User: The target is a PepSY domain-containing protein from Nitrobacteraceae, possibly a single domain of it.
Target sequence: MKSLLLFVALVFALPSWASADTPGKDWMTAQQVTEKLRSLGYTEVRELEADDGHWEADVVKDGRIFEVHVDPHSGALTKNEPKH
Starting nanobody: QVQLVESGGGVVQPGRSLRLSCAASGSIGRVIMGGWYRQAPGKQRELVASIFVGDGNTNYADSVKGRFTISRDNSKNTMYLQMNSLKPEDTAVYYCYAFFAFINSDGREIFGDYWGQGTQVTVSS

The predicted pose of the binder on its target:
């Protein structure tokens, strides 16, 4: 007598709280971040977006493009590197 | 891609008026806020006036409050700065500014700003 075992996998569709690619409720706004970057001497802000738990942008200073990461609570720059 | 073009600058005597215009053209994005900044020789660029598209809320630098008025004409995609009672200390290059939002192909909001080339305003006796 051969028993057929049916495995029914219950897949809980957890709410997909994805990585922090969406600004948090208590984050600095995109406008506040842009104003902060301007106060630091950056003359243009490009492609500012929430990504990987921070604000991320390409910015211009002295005619050069930099990639910056901005802490969404303090506004501190956590990355500031020239772009290739 | 948005392009901002200023016009209306020039040389005027103290007490006179000028009207600056900023026409936006190019790629479509959602304008969140527009503004005018100025930079005098040896000084940092400073906000003069701003206007939010949604509620029409305006801000002015204390030095221009009551003399300057920012406005928009949505039908022409144009922003204006009316400058009355001009003083020598208003002498600067004036830049129009816009803050935009776009939705990329992933449905995420991406923000950016754009600046005009600047127009010279000189107030001299």
């Amino acid at each position: 007598m051969k028993s057929l075992l049916l495995f029914v996998a219950l897949v809980f569709a957890l709410p997909s709280w994805a990585s922090a690619d969406t600004p948090g409720k208590d984050w600095m706004t995109a406008q506040q971040v842009t104003e902060k970057l301007r106060s630091l001497g950056y003359t243009e802000v490009r492609e500012l977006e929430a990504d990987d738990g921070h604000w991320e942008a390409d910015v211009v200073k002295d005619g050069r493009i930099f990639e910056v990461h901005v802490d969404p609570h303090s506004g501190a720059l956590t990355k500031n590197e020239p772009k290739h | 891609q948005v392009q901002l073009v200023e016009s209306g600058g020039g040389v005027v005597q103290p007490g006179r008026s000028l009207r600056l215009s900023c026409a936006a053209s190019g790629s479509i994005g959602r304008v969140i806020m527009g503004g005018w900044y100025r930079q005098a020789p040896g000084k940092q660029r400073e906000l003069v006036a701003s206007i939010f598209v949604g509620d029409g809320n305006t801000n002015y630098a204390d030095s221009v409050k009551g003399r300057f008025t920012i406005s928009r004409d949505n039908s022409k995609n144009t922003m204006y700065l009316q400058m009355n009672s001009l003083k020598p200390e208003d002498t600067a290059v004036y830049y129009c500014y816009a803050f935009f939002a776009f939705i990329n192909s992933d449905g995420r909001e991406i923000f950016g700003d754009y600046w005009g080339q600047g127009t010279q305003v000189t107030v001299s006796s």
Where is the binding site?

Advisor: It spans a helical face of the target, from Ala30 to Arg38, strand residues from Thr43 to Trp55, and Asp21 in a loop. Nanobody numbering is sequential along the chain. Every structure and binding outcome here is a computed prediction, not a measurement. Each round is compared with the reference, the best design so far.

User: Binder Phe111, in CDR3, rests against the target's Ala30, Leu48 and Trp55, with backbone hydrogen bonds to Glu47 and Leu48. Is F111L worth synthesizing for tighter binding?

Advisor: No, it is predicted to bind far worse, and no reliable pose emerges. Leucine is hydrophobic too, but probably cannot fill this patch as a broad, flat ring does.

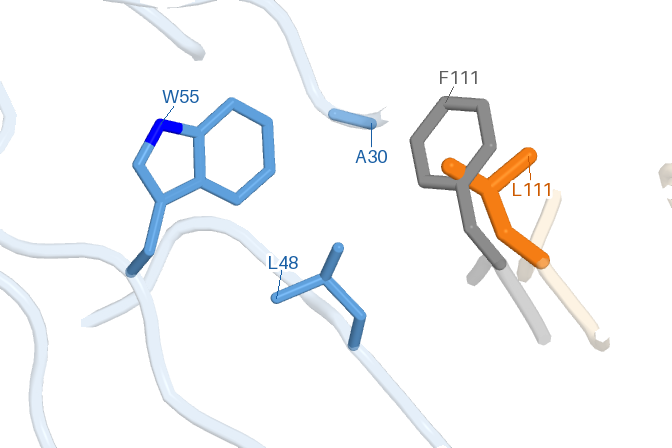
F111L on the reference pose near Ala30, Leu48 and Trp55, with the old side chain gray, the new one orange and target residues blue. Each close-up shows one of several predicted models, with close polar atoms joined by dashes; only those that persist from model to model count as bonds in the text.

User: Binder Tyr97, also in CDR3, lies against the target's Arg38 and hydrogen-bonds to it. Does Y97R damage the interface?

Advisor: Yes, predicted binding suffers severely, leaving the placement uncertain. A plausible reason is that a ring suited to arginine gives way to a like charge.

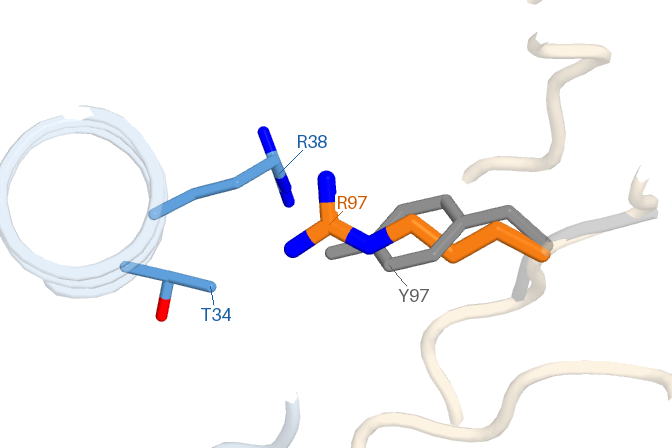
Y97R on the reference pose, near target Thr34 and Arg38.

User: Binder Asp113, in CDR3, forms a salt bridge with the target's Arg38 and hydrogen-bonds to the Val45 backbone. Gain, loss or no change from D113I?

Advisor: A large predicted loss, without a dependable pose. Isoleucine's side chain offers neither charge nor hydrogen bonds, which likely matters in this polar spot.

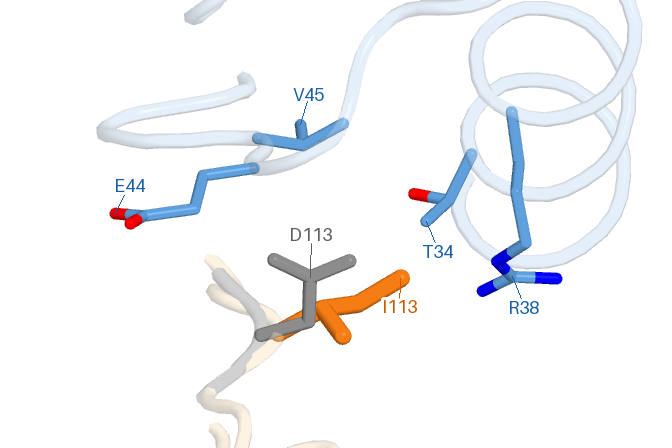
D113I on the reference pose, near target Arg38 and Val45.

User: Would D113N strengthen the grip, replacing that same partner of the target's Arg38 and Val45?

Advisor: No, the modelled grip is much weaker, and no convincing complex forms. Asparagine has nearly aspartate's shape, so the charge or the exact hydrogen-bonding pattern seems to matter.

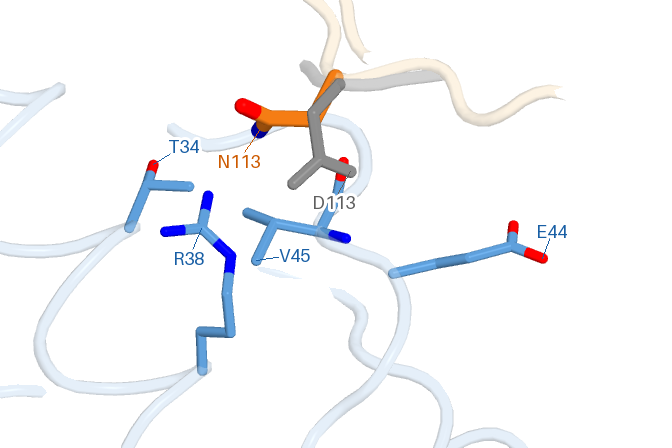
D113N on the reference pose, near target Arg38 and Val45.

User: Binder Phe99, in CDR3, touches Ala30, Gln31 and Thr34 on the target helix. Should F99L go into affinity maturation?

Advisor: Yes, it is predicted to boost binding and becomes the reference. Leu99 contacts Gln31, while binder Asp113 now leans on the target's Glu44 and no longer shows its Arg38 salt bridge. The smaller side chain may let the binder settle more comfortably against the helix.

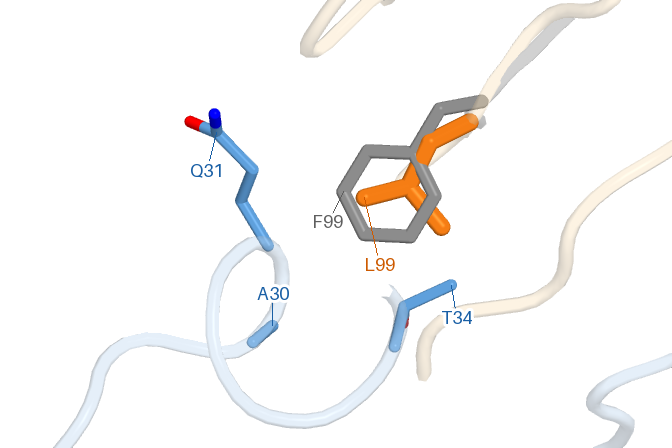
F99L beside target Ala30, Gln31 and Thr34.

User: Binder Asp113 now sits against the target's Glu44 and Val45, still bonded to the Val45 backbone. Is D113M worth making?

Advisor: No, expect far worse binding, with no trustworthy pose. Long, nonpolar methionine is probably a poor substitute for a short polar group beside the strand.

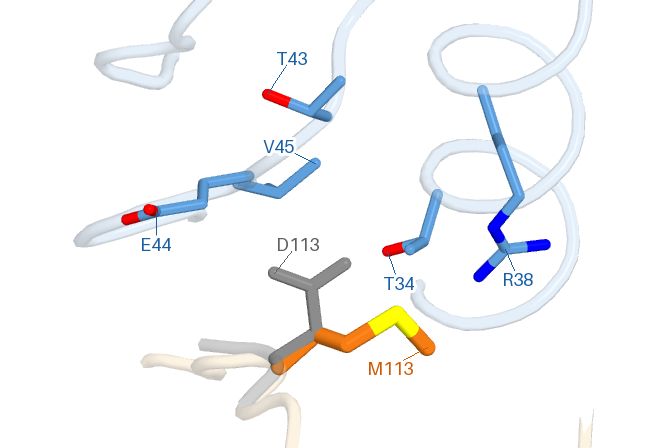
D113M on the reference pose, near target Glu44 and Val45.

User: Binder Phe52, in CDR2, contacts the target's Gln31, CDR3's Glu109 grazes Leu48 and Glu49, and Asp113 holds Val45. Do F52H, E109N and D113G together harm the interface?

Advisor: Yes, predicted binding falls sharply and the pose is unresolved. Losing Asp113 is a suspect given the earlier rounds, but the mutations cannot be separated.

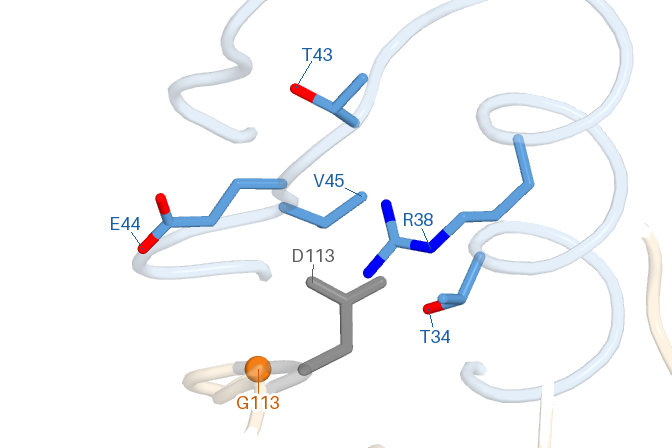
D113G near target Arg38, Glu44 and Val45.

User: Binder Leu99 rests on the target's Gln31. Gain, loss or no change from L99Q?

Advisor: A heavy loss in the prediction, with no clear placement. Glutamine is similar in size but polar, suggesting that this position needs hydrophobic contact with the helix.

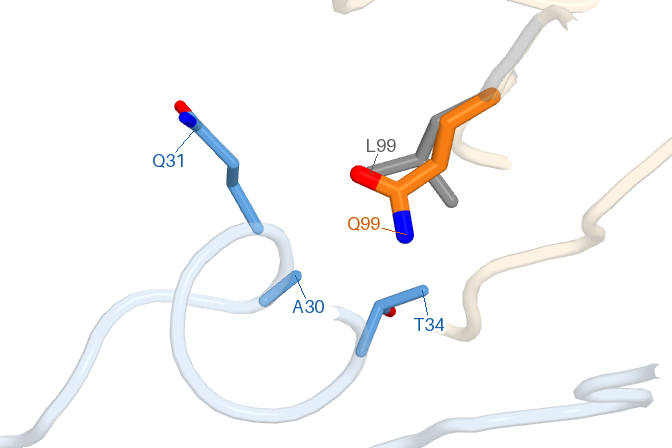
L99Q on the reference pose, near target Ala30, Gln31 and Thr34.

User: Binder Phe111 still covers the target's Ala30, Leu48 and Trp55. Would F111I tighten the hold?

Advisor: No, the computed hold weakens greatly, and the binder finds no definite position. As with leucine, a branched aliphatic group seems unable to replace the ring.

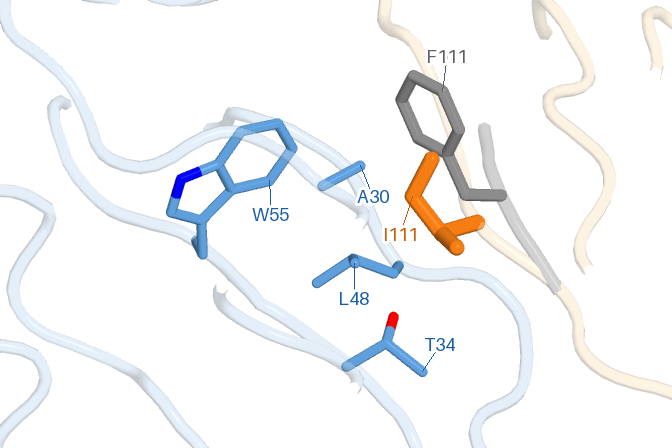
F111I on the reference pose, near target Ala30, Leu48 and Trp55.

User: Binder Tyr97 engages the target's Arg38, and Asp113 its Val45. CDR3's Arg108 touches Asp21 and forms salt bridges with Glu49 and Asp51. Should Y97L, R108D and D113G go into maturation together?

Advisor: No, they are predicted to undermine binding badly, yielding no credible pose. R108D would bring a negative charge to an acidic patch, and the others remove polar side chains, so any of them could be responsible.

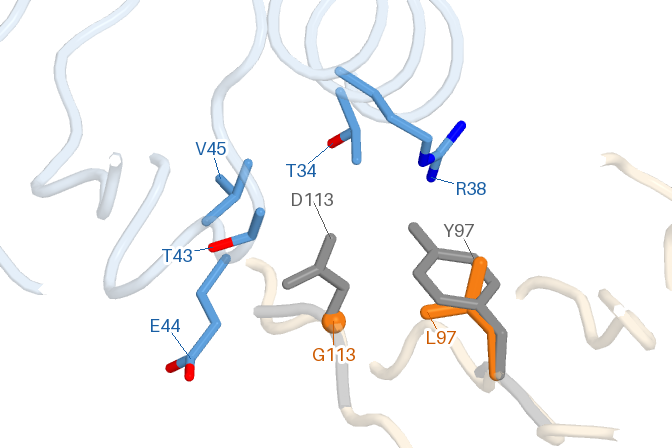
D113G and Y97L on the reference pose, near target Arg38 and Val45.

User: Binder Ile110, in CDR3, contacts the target's Glu49, Phe111 covers Ala30, Leu48 and Trp55, and Asp113 holds Val45. Is a variant with I110L, F111V and D113E worth synthesizing?

Advisor: No, its predicted binding is far worse, with no settled pose. Valine removes the ring and glutamate moves the acid farther out, but neither can be blamed alone, and I110L cannot be judged.

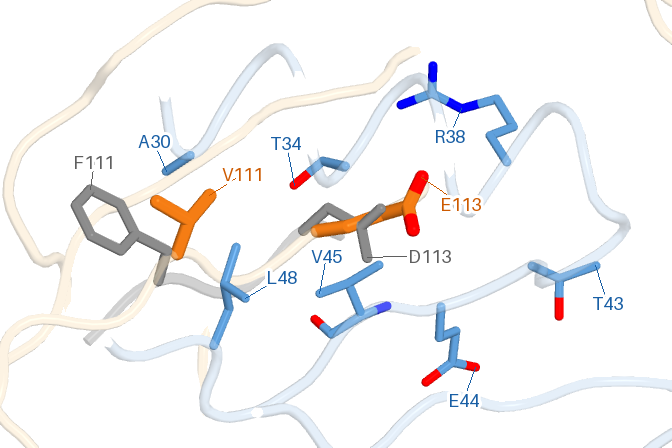
F111V and D113E on the reference pose, near target Ala30, Val45 and Leu48.

User: In the binder's CDR3, Asp106 has no lasting target contact, Phe111 occupies its hydrophobic patch, and Gly112 brushes the target's Val45. Do D106R, F111Y and G112D damage the interface?

Advisor: No, together they benefit predicted binding and become the reference. Tyr111 keeps the ring's contacts and the backbone bonds. Asp112 lies against the target's Arg46 and hydrogen-bonds to the Glu47 backbone, while Arg106 finds no steady partner. Keeping the ring while adding a bond to the strand may explain the gain, though no single mutation can take credit.

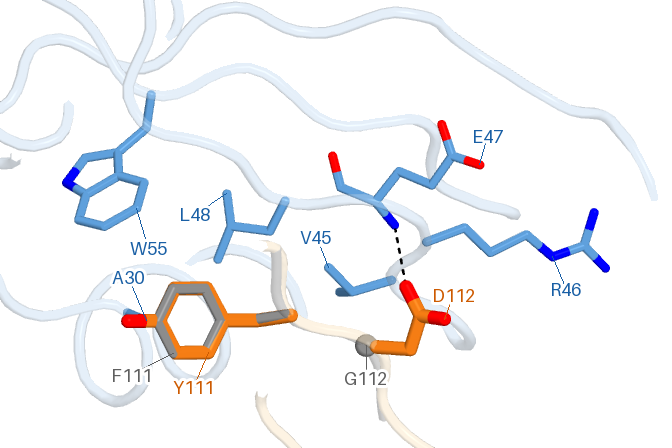
F111Y and G112D near target Arg46, Glu47, Leu48 and Trp55.

User: Binder Asp113 still touches the target's Glu44 and Val45 and bonds to the latter's backbone. Gain, loss or no change from D113T?

Advisor: A predicted loss, though milder than the earlier ones here. Thr113 retains the Val45 contacts but loses Glu44, and binder Met33 now touches the target's Glu35. A short hydroxyl side chain seems to replace aspartate only partly.

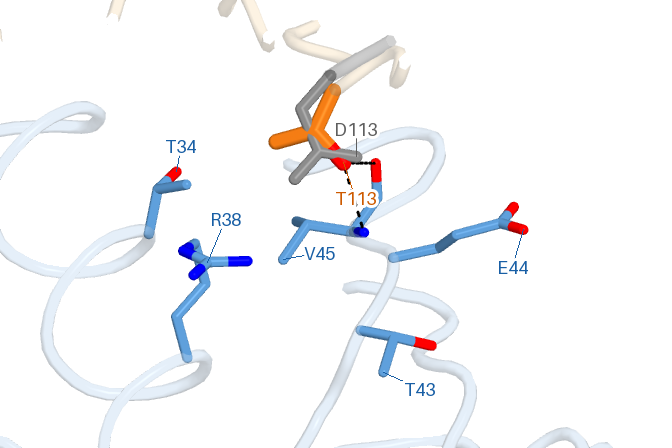
D113T near target Arg38, Glu44 and Val45.

User: Binder Asp112 contacts the target's Arg46 and bonds to the Glu47 backbone. Would D112S strengthen the grip?

Advisor: Yes, the modelled grip strengthens, and this becomes the reference. Ser112 keeps the Glu47 bond and gives up Arg46. Perhaps a small neutral residue supplies that bond without adding negative charge beside an acidic strand.

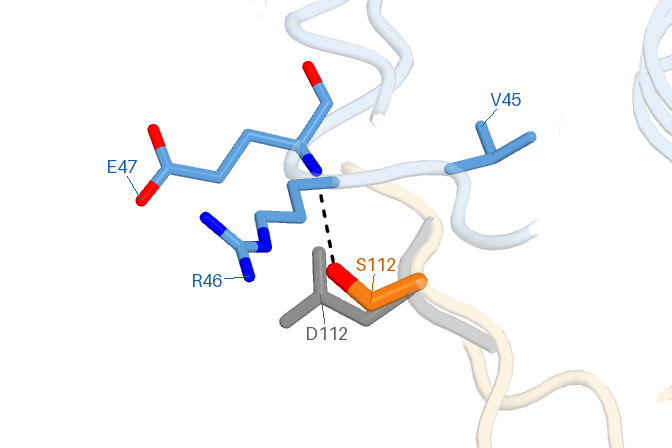
D112S beside target Val45, Arg46 and Glu47.

User: Binder Phe52 rests on the target's Gln31. Should F52D go into maturation?

Advisor: Yes, it boosts computed binding and is the new reference. Asp52 only skims Gln31, while binder Arg106 gains a salt bridge with the target's Glu49. The ring appears dispensable, but the local contacts do not explain the gain.

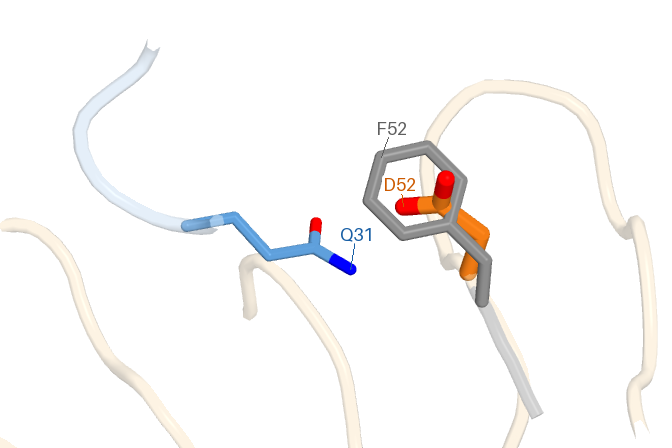
F52D beside target Gln31.

User: Binder Asp52 skims the target's Gln31, Tyr97 engages Arg38, and Arg108 forms salt bridges with Asp21, Glu49 and Asp51. Is combining D52T, Y97R and R108N worth synthesizing?

Advisor: No, it is predicted to bind far worse. Thr52 hydrogen-bonds to the target's Gln31, Arg97 pairs with Glu35, and Asn108 hydrogen-bonds to Glu49. However, the salt bridges from binder positions 106 and 108 vanish. The target's Arg38 also loses binder Tyr37 and Tyr97 as partners and ends up near the like charge of binder Arg45. These costs probably outweigh the new bonds, though the blame cannot be divided.

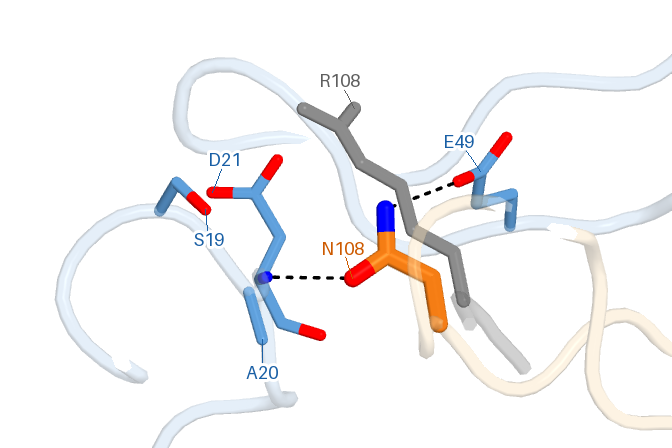
R108N near target Asp21 and Glu49, with the reference laid onto the new pose.

User: Which design is best overall?

Advisor: The one carrying F52D, F99L, D106R, F111Y and G112S relative to the start. It is predicted to bind far better than the starting nanobody, with a confidently modelled interface.
Its sequence: QVQLVESGGGVVQPGRSLRLSCAASGSIGRVIMGGWYRQAPGKQRELVASIDVGDGNTNYADSVKGRFTISRDNSKNTMYLQMNSLKPEDTAVYYCYALFAFINSRGREIYSDYWGQGTQVTVSS

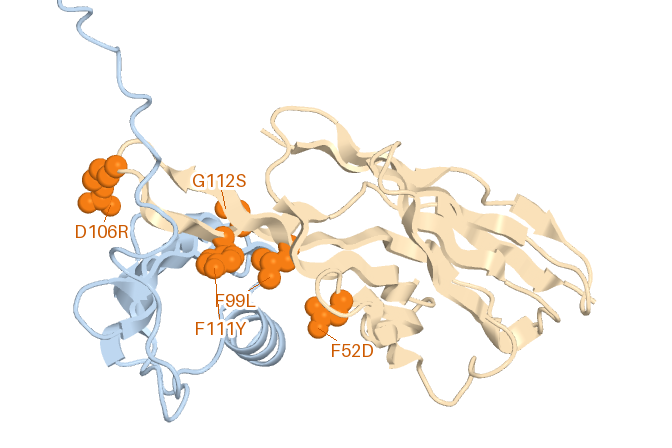
The final complex, with the target pale blue, the binder pale orange and side chains that differ from the start as orange spheres.

User: What does this target want from a binder?

Advisor: The predictions favor a CDR3 whose backbone pairs with the target strand at Val45, Glu47 and Leu48. Along it, binder position 111 needs an aromatic ring over Ala30, Leu48 and Trp55. Position 112 does well with a small, neutral hydrogen-bonding residue, and 113 prefers aspartate to every alternative tried.

On the target helix, they favor hydrophobic leucine at binder position 99, against Gln31 and Thr34, while 52 needs no ring. The target's Arg38 is met by binder Tyr97, along with framework Tyr37 and Trp115. The acidic patch of Asp21, Glu49 and Asp51 appears to suit binder Arg108, joined at Glu49 by Arg106, although neither arginine is tested alone.

The predictions argue against aliphatic residues at 111, glutamine at 99, a positive charge at 97, and replacing Asp113, even with asparagine.